Mutational analysis of a minibinder against Rpo11

The target is DNA-directed RNA polymerase subunit Rpo11 from Thermoproteaceae.

Target sequence: MLNLEILRLDDKHLEVKLKGESYTLFSPLVEYLSNDPDVEYVQFDVDHPLQENVYFKLKVRRGTPLEAVQRAVNTILADLEELEKGLLQ

Starting binder sequence: MRSIIRKILELFNRFAEGDMSLEEVVSEIENLIDDNDDDDDDEDDLIKVLITIFLNQYGGGEAASIIERILRRL

A model of the two together, with the target as the first chain:
Amino acid sequence: MLNLEILRLDDKHLEVKLKGESYTLFSPLVEYLSNDPDVEYVQFDVDHPLQENVYFKLKVRRGTPLEAVQRAVNTILADLEELEKGLLQ
Amino acid sequence: MRSIIRKILELFNRFAEGDMSLEEVVSEIENLIDDNDDDDDDEDDLIKVLITIFLNQYGGGEAASIIERILRRL
Repeated sequence: MLNLEILRLDDKHLEVKLKGESYTLFSPLVEYLSNDPDVEYVQFDVDHPLQENVYFKLKVRRGTPLEAVQRAVNTILADLEELEKGLLQ
Repeated sequence: MRSIIRKILELFNRFAEGDMSLEEVVSEIENLIDDNDDDDDDEDDLIKVLITIFLNQYGGGEAASIIERILRRL
């Protein structure tokens, strides 16, 4: 239940605290968000001493944080789909 | 595969296009979770983030209770 806490959410900011070791998909998410022209910054920090808390920070210059996250995930899925098509041909 | 995440994103797209109401999106997410076998903790964490952000943005005053109901099913 306490795996996820919204620390900040407004029109341009999203800051999330996560507890858990299952954050493998955040690395590609951060990579795609950092390349998004509508994203001002994205940051992914792990609380080192305990390594139990993950902080995900995102600020957009246009649109909303959710829209930026959705575009990044859609791009990841589209890239995977494109790779699958190449393997089949 | 990441099929449940893909389906959730499609629901968000339909909501954004006006093809689905918030209530329809929530109902479909609950159905997807009920029909899905647990296959990856990493996938569950990303699903939790997507659902929580979406509902905090669009769910109004009922967002917290809806989020908790959905996440309990995971």

All structures and effects described here are computed predictions, not measurements.

The first trial introduces N13D in binder helix 1 and K48Q in helix 3, where the original residues only graze target Q70 and L4, respectively. In this variant, the predicted interaction is greatly strengthened, and both mutations are kept. D13 hydrogen-bonds to target Q70, while Q48 lies against target M1 and L2 and bonds to the L2 backbone. Together these bonds appear to outweigh binder D42's lost contacts with target S22 and T24.

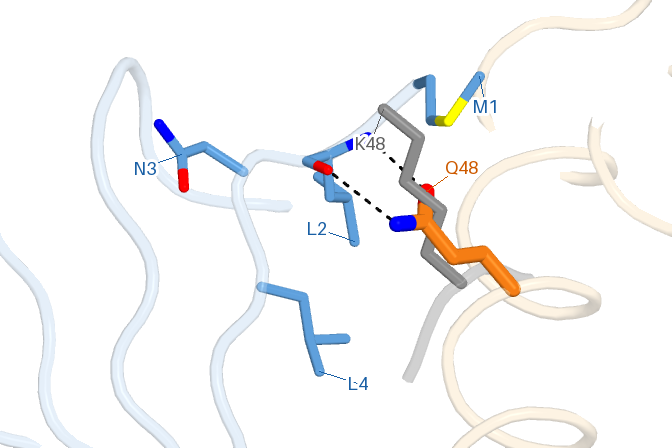
K48Q beside target M1, L2 and L4, with the old side chain gray, the new one orange and target residues blue. Each close-up shows one of several predicted models, with close polar atoms joined by dashes; the discussion ignores those that don't recur across predictions.

The second trial pairs F12I in helix 1, against target Q70, with V49L in helix 3, against target L4 and F26. As a result, predicted affinity is essentially neither gained nor lost, and the pair is not adopted. Both new side chains keep the same partners, suggesting that these sites tolerate some hydrophobic exchange.

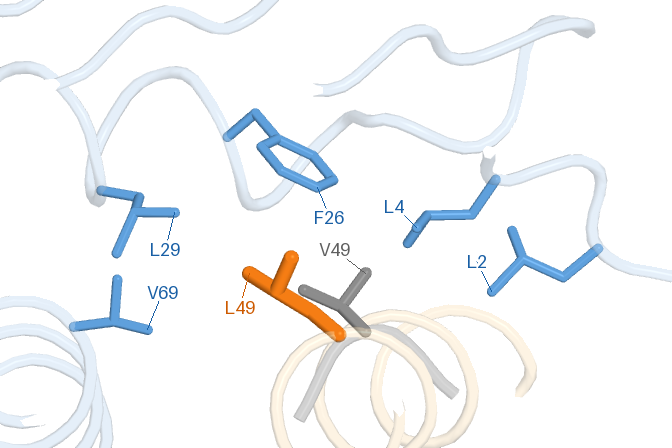
V49L near target L4 and F26.

The third trial combines F12I, beside target Q70, with D42M and T52S in helix 3. D42 now lacks a stable partner, and T52 rests on target L4 and I6. The combination improves predicted affinity and is carried forward. I12 keeps its contact, S52 loosens its own, and M42 reaches target L25 and L80. Replacing a charge with a nonpolar chain beside these leucines plausibly helps, although D42M is not tested alone.

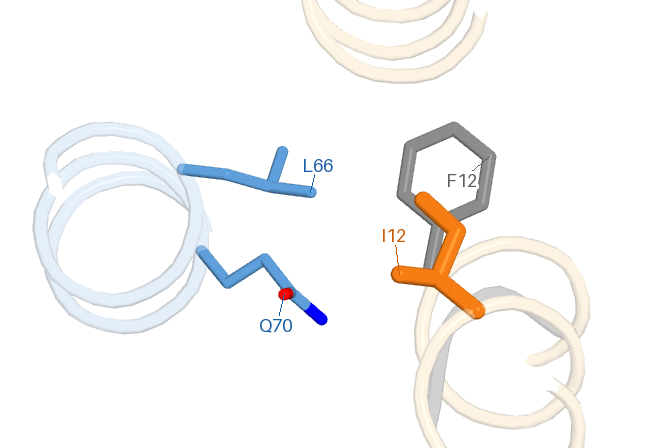
F12I near target L66 and Q70.

The fourth trial makes D45G and Y58R in helix 3, where D45 contacts target L2 and Y58 brushes target L66. Predicted binding is severely impaired relative to the best design so far, and both are discarded. The binder cannot be placed reliably on the target. Glycine may destabilize the helix, or arginine may suit its nonpolar neighbor poorly.

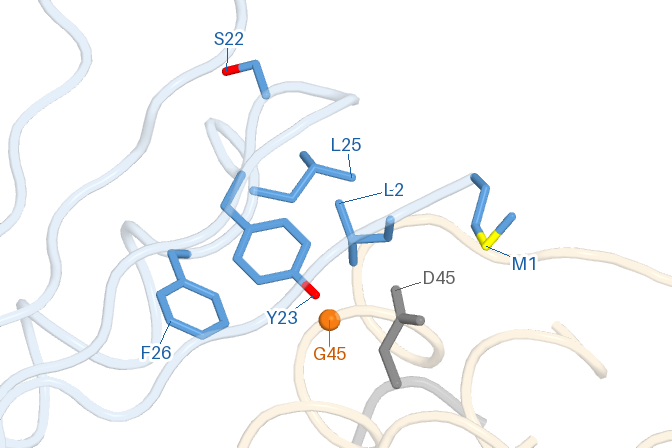
D45G near target L2, S22 and L25.

The fifth trial introduces R6Y and L9H in helix 1 and L50V in helix 3. Binder R6 lies on target L77 and forms a salt bridge with E81, binder L9 meets target Q70 and N74, and binder L50 meets target V73. With these mutations, modelled affinity falls sharply, and none is kept. No dependable binding arrangement emerges, so lost charge pairing and poorer nonpolar packing are only possible explanations.

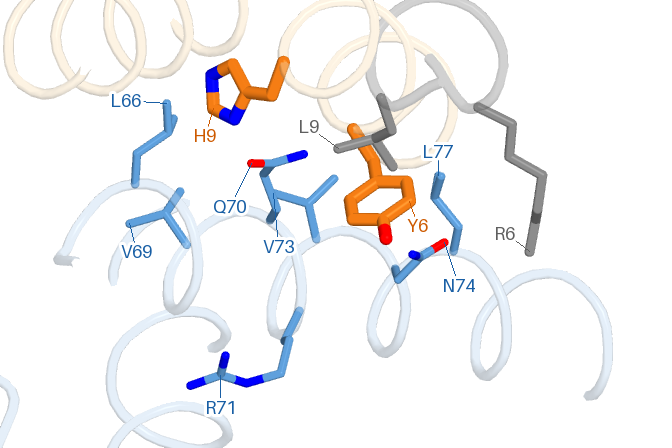
R6Y and L9H, overlaid on the earlier pose, near target Q70, N74 and L77.

The sixth trial makes L46I and S52P in helix 3, where L46 rests on target L25 and S52 skims target L4 and I6. Introducing them is expected to lower binding greatly, and they are dropped. The binder's position becomes uncertain. Proline is the likelier cause, since it interrupts helical hydrogen bonding, but isoleucine may contribute.

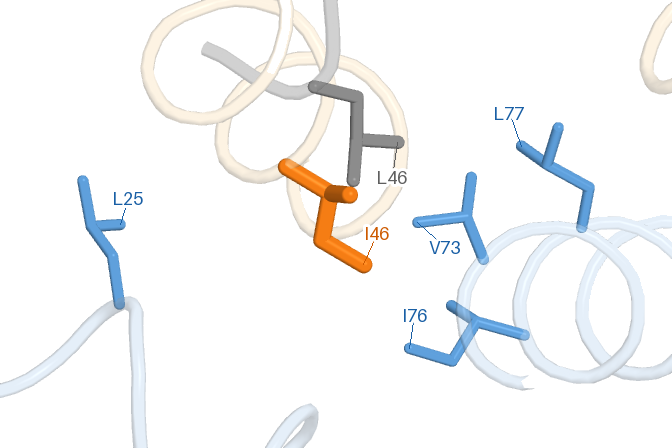
L46I near target L25, V73 and I76.

The seventh trial combines I12F, beside target Q70, with L46W, beside target L25, and Q57L, at a helix 3 position lightly touching target L9 and D10. In this variant, the predicted interaction is much weaker, and the set is rejected. Yet W46 adds target L29, V73 and I76, L57 meets target L9 and L66, and F12 retains its partner. Binder L50 and I53 lose target V73 and V69, respectively, suggesting that the bulky tryptophan disturbs packing along the helix.

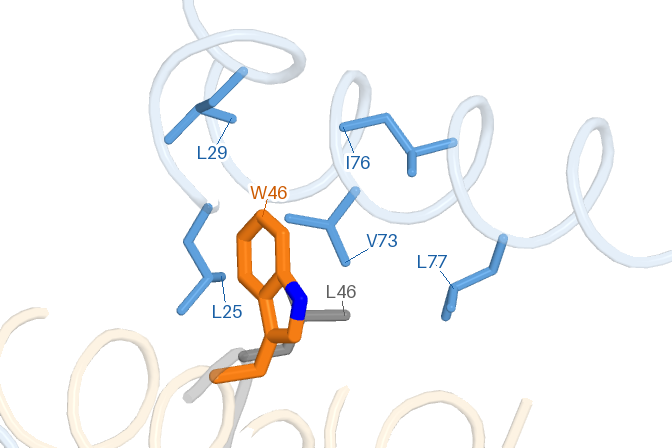
L46W among target L25, L29, V73 and I76.

The eighth trial introduces R6A, Q48Y and L50F, whose original residues engage target L77 and E81, M1 and L2, and V73, respectively. As a result, much predicted affinity is lost, and the best design so far stands. The modelled complex is too uncertain to interpret, though two added aromatic rings could crowd the interface.

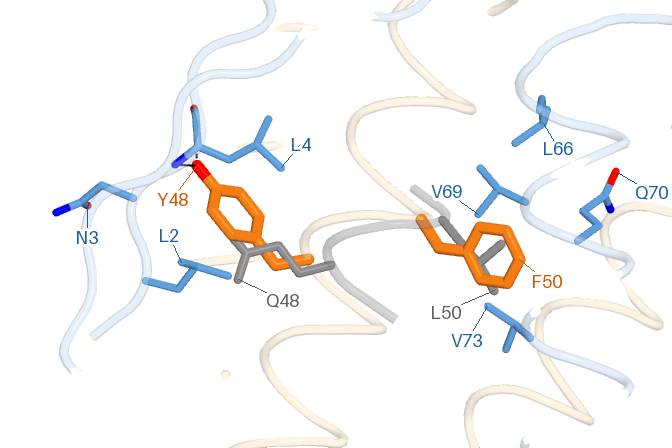
Q48Y and L50F near target L2, L4 and V73.

The ninth trial makes I5M and L9N in helix 1 and L71M in helix 4. The original residues contact target L77, Q70 and N74, and M1, respectively. The set markedly weakens predicted affinity and is not retained. M5 adds target V73 and N9 hydrogen-bonds to target Q70 and N74, but M71 disengages and binder R6 leaves target L77. The new bonds may not repay the cost of removing asparagine from water.

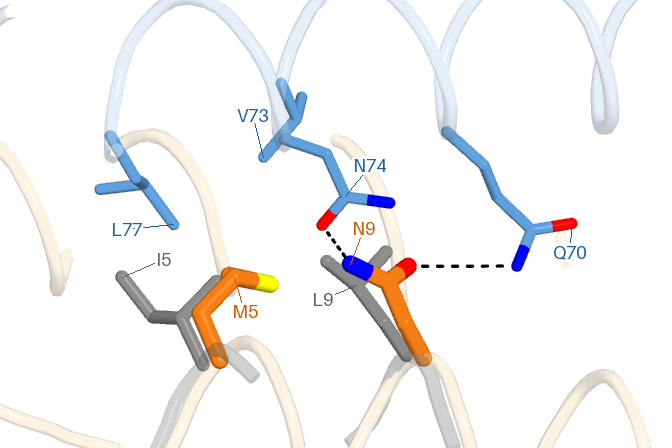
L9N and I5M near target Q70, V73, N74 and L77.

The tenth trial introduces M1R at the binder's amino terminus, with V49A and Y58N. V49 rests on target F26, while binder M1 and Y58 graze target E84 and L66, respectively. Predicted binding is severely impaired, and all three are discarded. No reliable pose shows why, although alanine may be too short to cover target F26.

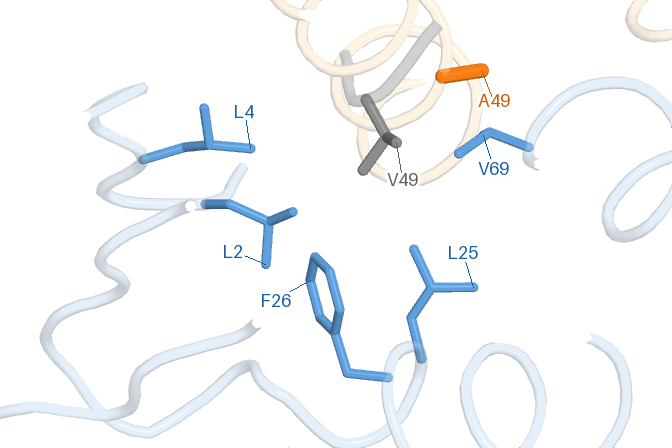
V49A, overlaid on the earlier pose, near target L4 and F26.

The eleventh trial makes N31R in helix 2 and I66L and I67R in helix 4, at positions without persistent target contacts. With these mutations, predicted affinity rises, and the variant becomes the best design so far. Only R67 reaches the target, brushing L4, while binder N56 in helix 3 gains contact with target L9. These small changes do not clearly explain the gain, which may be indirect.

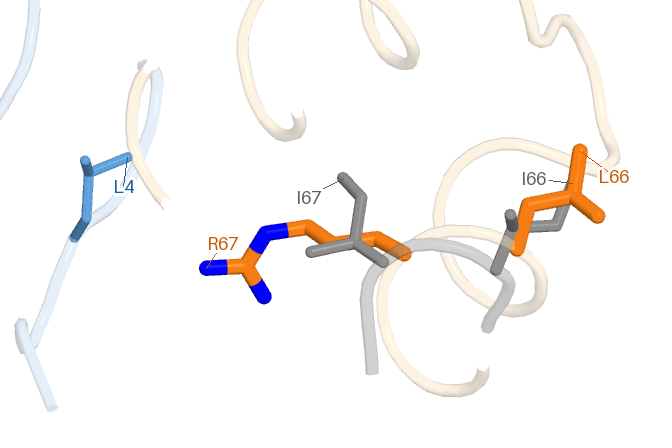
I67R and I66L with target L4.

The twelfth trial pairs L9Y, facing target Q70 and N74, with Q48K, at the residue bonded to the target L2 backbone. Introducing them is expected to lower binding greatly, and neither is kept. Y9 retains its partners, but binder I12 and D13 lose their hold on target Q70, and K48 keeps only target M1. Both hydrogen bonds gained in the first trial disappear, which probably contributes.

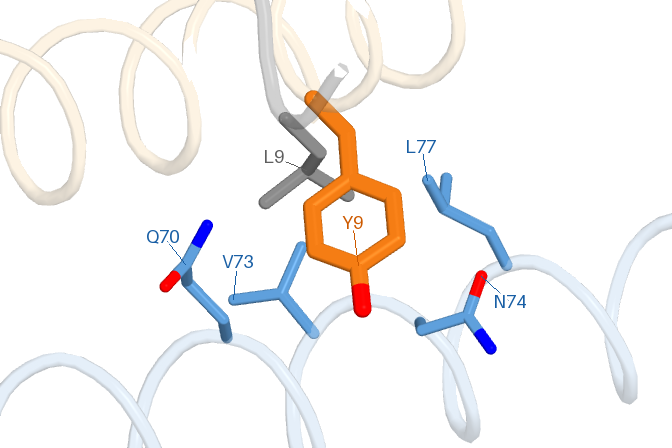
L9Y near target Q70 and N74.

The thirteenth trial makes D45A, N56A and R73H. D45 contacts target L2, N56 contacts target I6 and L9, and R73 in helix 4 has no regular target partner. In this variant, the predicted interaction is greatly weakened, and the mutations are dropped. The pose is unreliable, but shortening two contacting side chains may remove support from helix 3.

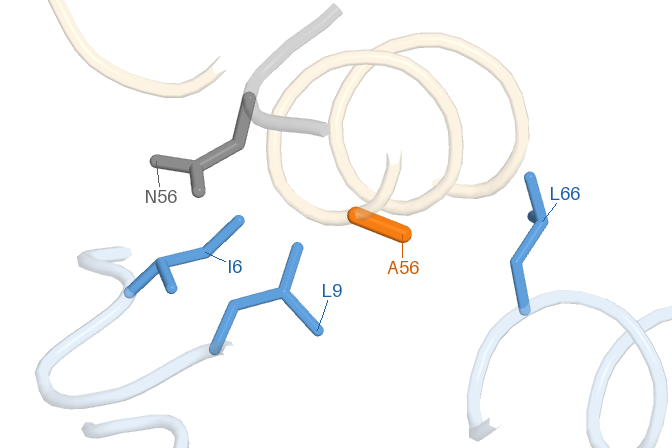
N56A, overlaid on the earlier pose, near target I6, L9 and L66.

The fourteenth trial combines R6H, Q57L and L71G. R6 now hydrogen-bonds to target N74 besides engaging L77 and E81, Q57 skims target L9, T64 and L66, and L71 grazes target M1. As a result of the mutations, predicted affinity is lost, and they are set aside. H6 keeps target L77 and hydrogen-bonds to E81, without the salt bridge or the N74 bond. L57 settles on target L9 and L66, while G71 loses contact and may loosen helix 4.

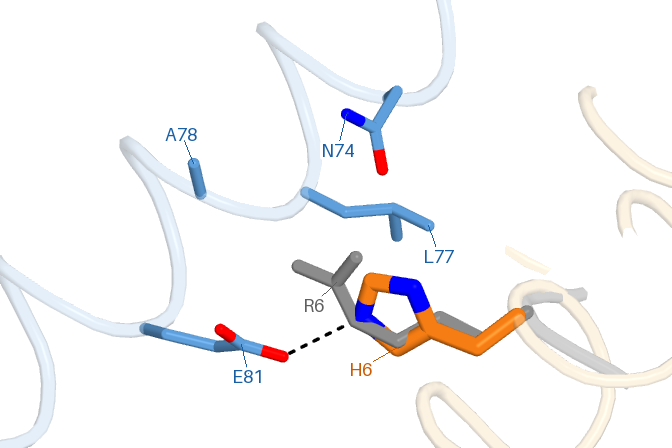
R6H near target N74, L77 and E81.

The fifteenth trial introduces R6K, I12Q and L46A, whose original residues contact target N74, L77 and E81, target Q70, and target L25 and V73, respectively. The set leaves predicted affinity about as it is and is not adopted. K6 and A46 make only glancing contacts, and Q12 replaces binder D13 in bonding to target Q70. Binder M42, D45 and L50 gain target T24, L25 and Q70, respectively, perhaps compensating. Neither the salt bridge nor binder L46 therefore appears indispensable.

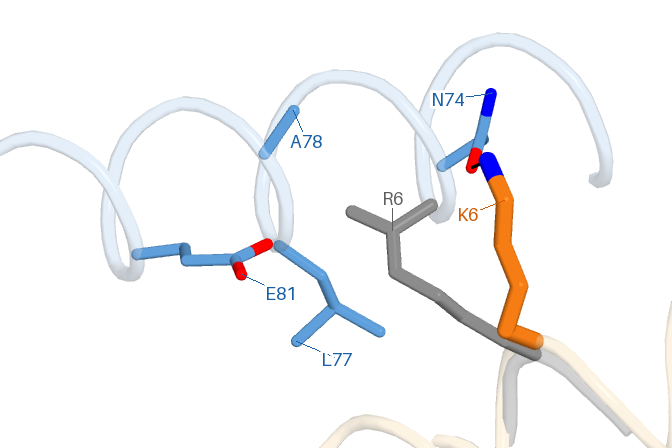
R6K near target N74, L77 and E81.

The sixteenth trial makes D45F, S52M and R67A. D45 rests on target L2, S52 brushes target L4 and I6, and R67 grazes target L4. Predicted binding is impaired, and the set is discarded. F45 adds target L25 and F26, M52 packs more fully, and A67 loses contact. Binder L46, Q48 and V49 lose target L25, M1 and F26, respectively, so the larger residues may be displacing their neighbors.

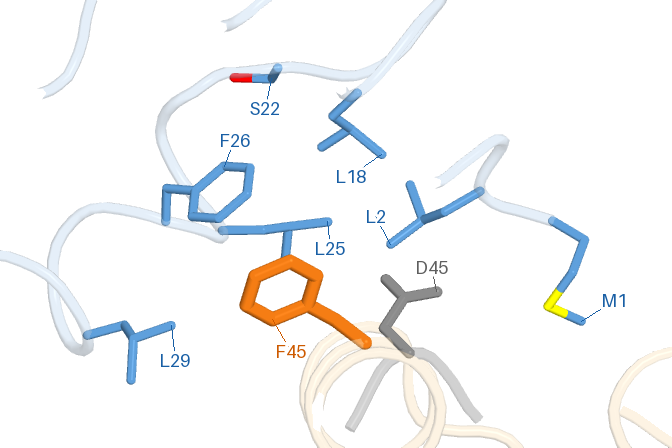
D45F near target L2, L25 and F26.

The best design overall comes from the eleventh trial and carries F12I, N13D, N31R, D42M, K48Q, T52S, I66L and I67R. Its interface is confidently modelled, and it is predicted to bind far better than the starting design.

Final sequence: MRSIIRKILELIDRFAEGDMSLEEVVSEIERLIDDNDDDDDMEDDLIQVLISIFLNQYGGGEAASLRERILRRL

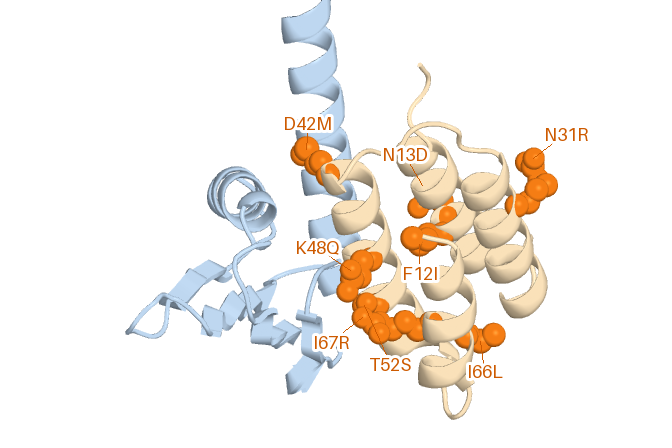
The final complex, with the target pale blue, the binder pale orange and side chains that differ from the start as orange spheres.

The predictions favor a binder that covers the target's hydrophobic surface with medium-sized nonpolar side chains from helix 3: M42 and L46 on target L25, V49 on F26, L50 on V73, and I53 on L14, L66 and V69. Binder F54 adds a ring against target L66, and helix 1 contributes aliphatic I5, L9 and I12 along target Q70, N74 and L77. The favored polar contacts are glutamine at binder position 48 for the target L2 backbone and a hydrogen-bonding partner for target Q70, with binder D45 and N56 retained beside target L2 and I6. Arginine at binder position 6 suits target E81, although one variant does about as well without it.

The predictions disfavor sets that put glycine or proline into contacting helices, aromatic residues at binder positions 45, 46, 48 or 50, or more polar residues in place of binder L9. Because the mutations come in groups, these preferences remain inferences, but added contacts repeatedly fail to help when existing ones are displaced.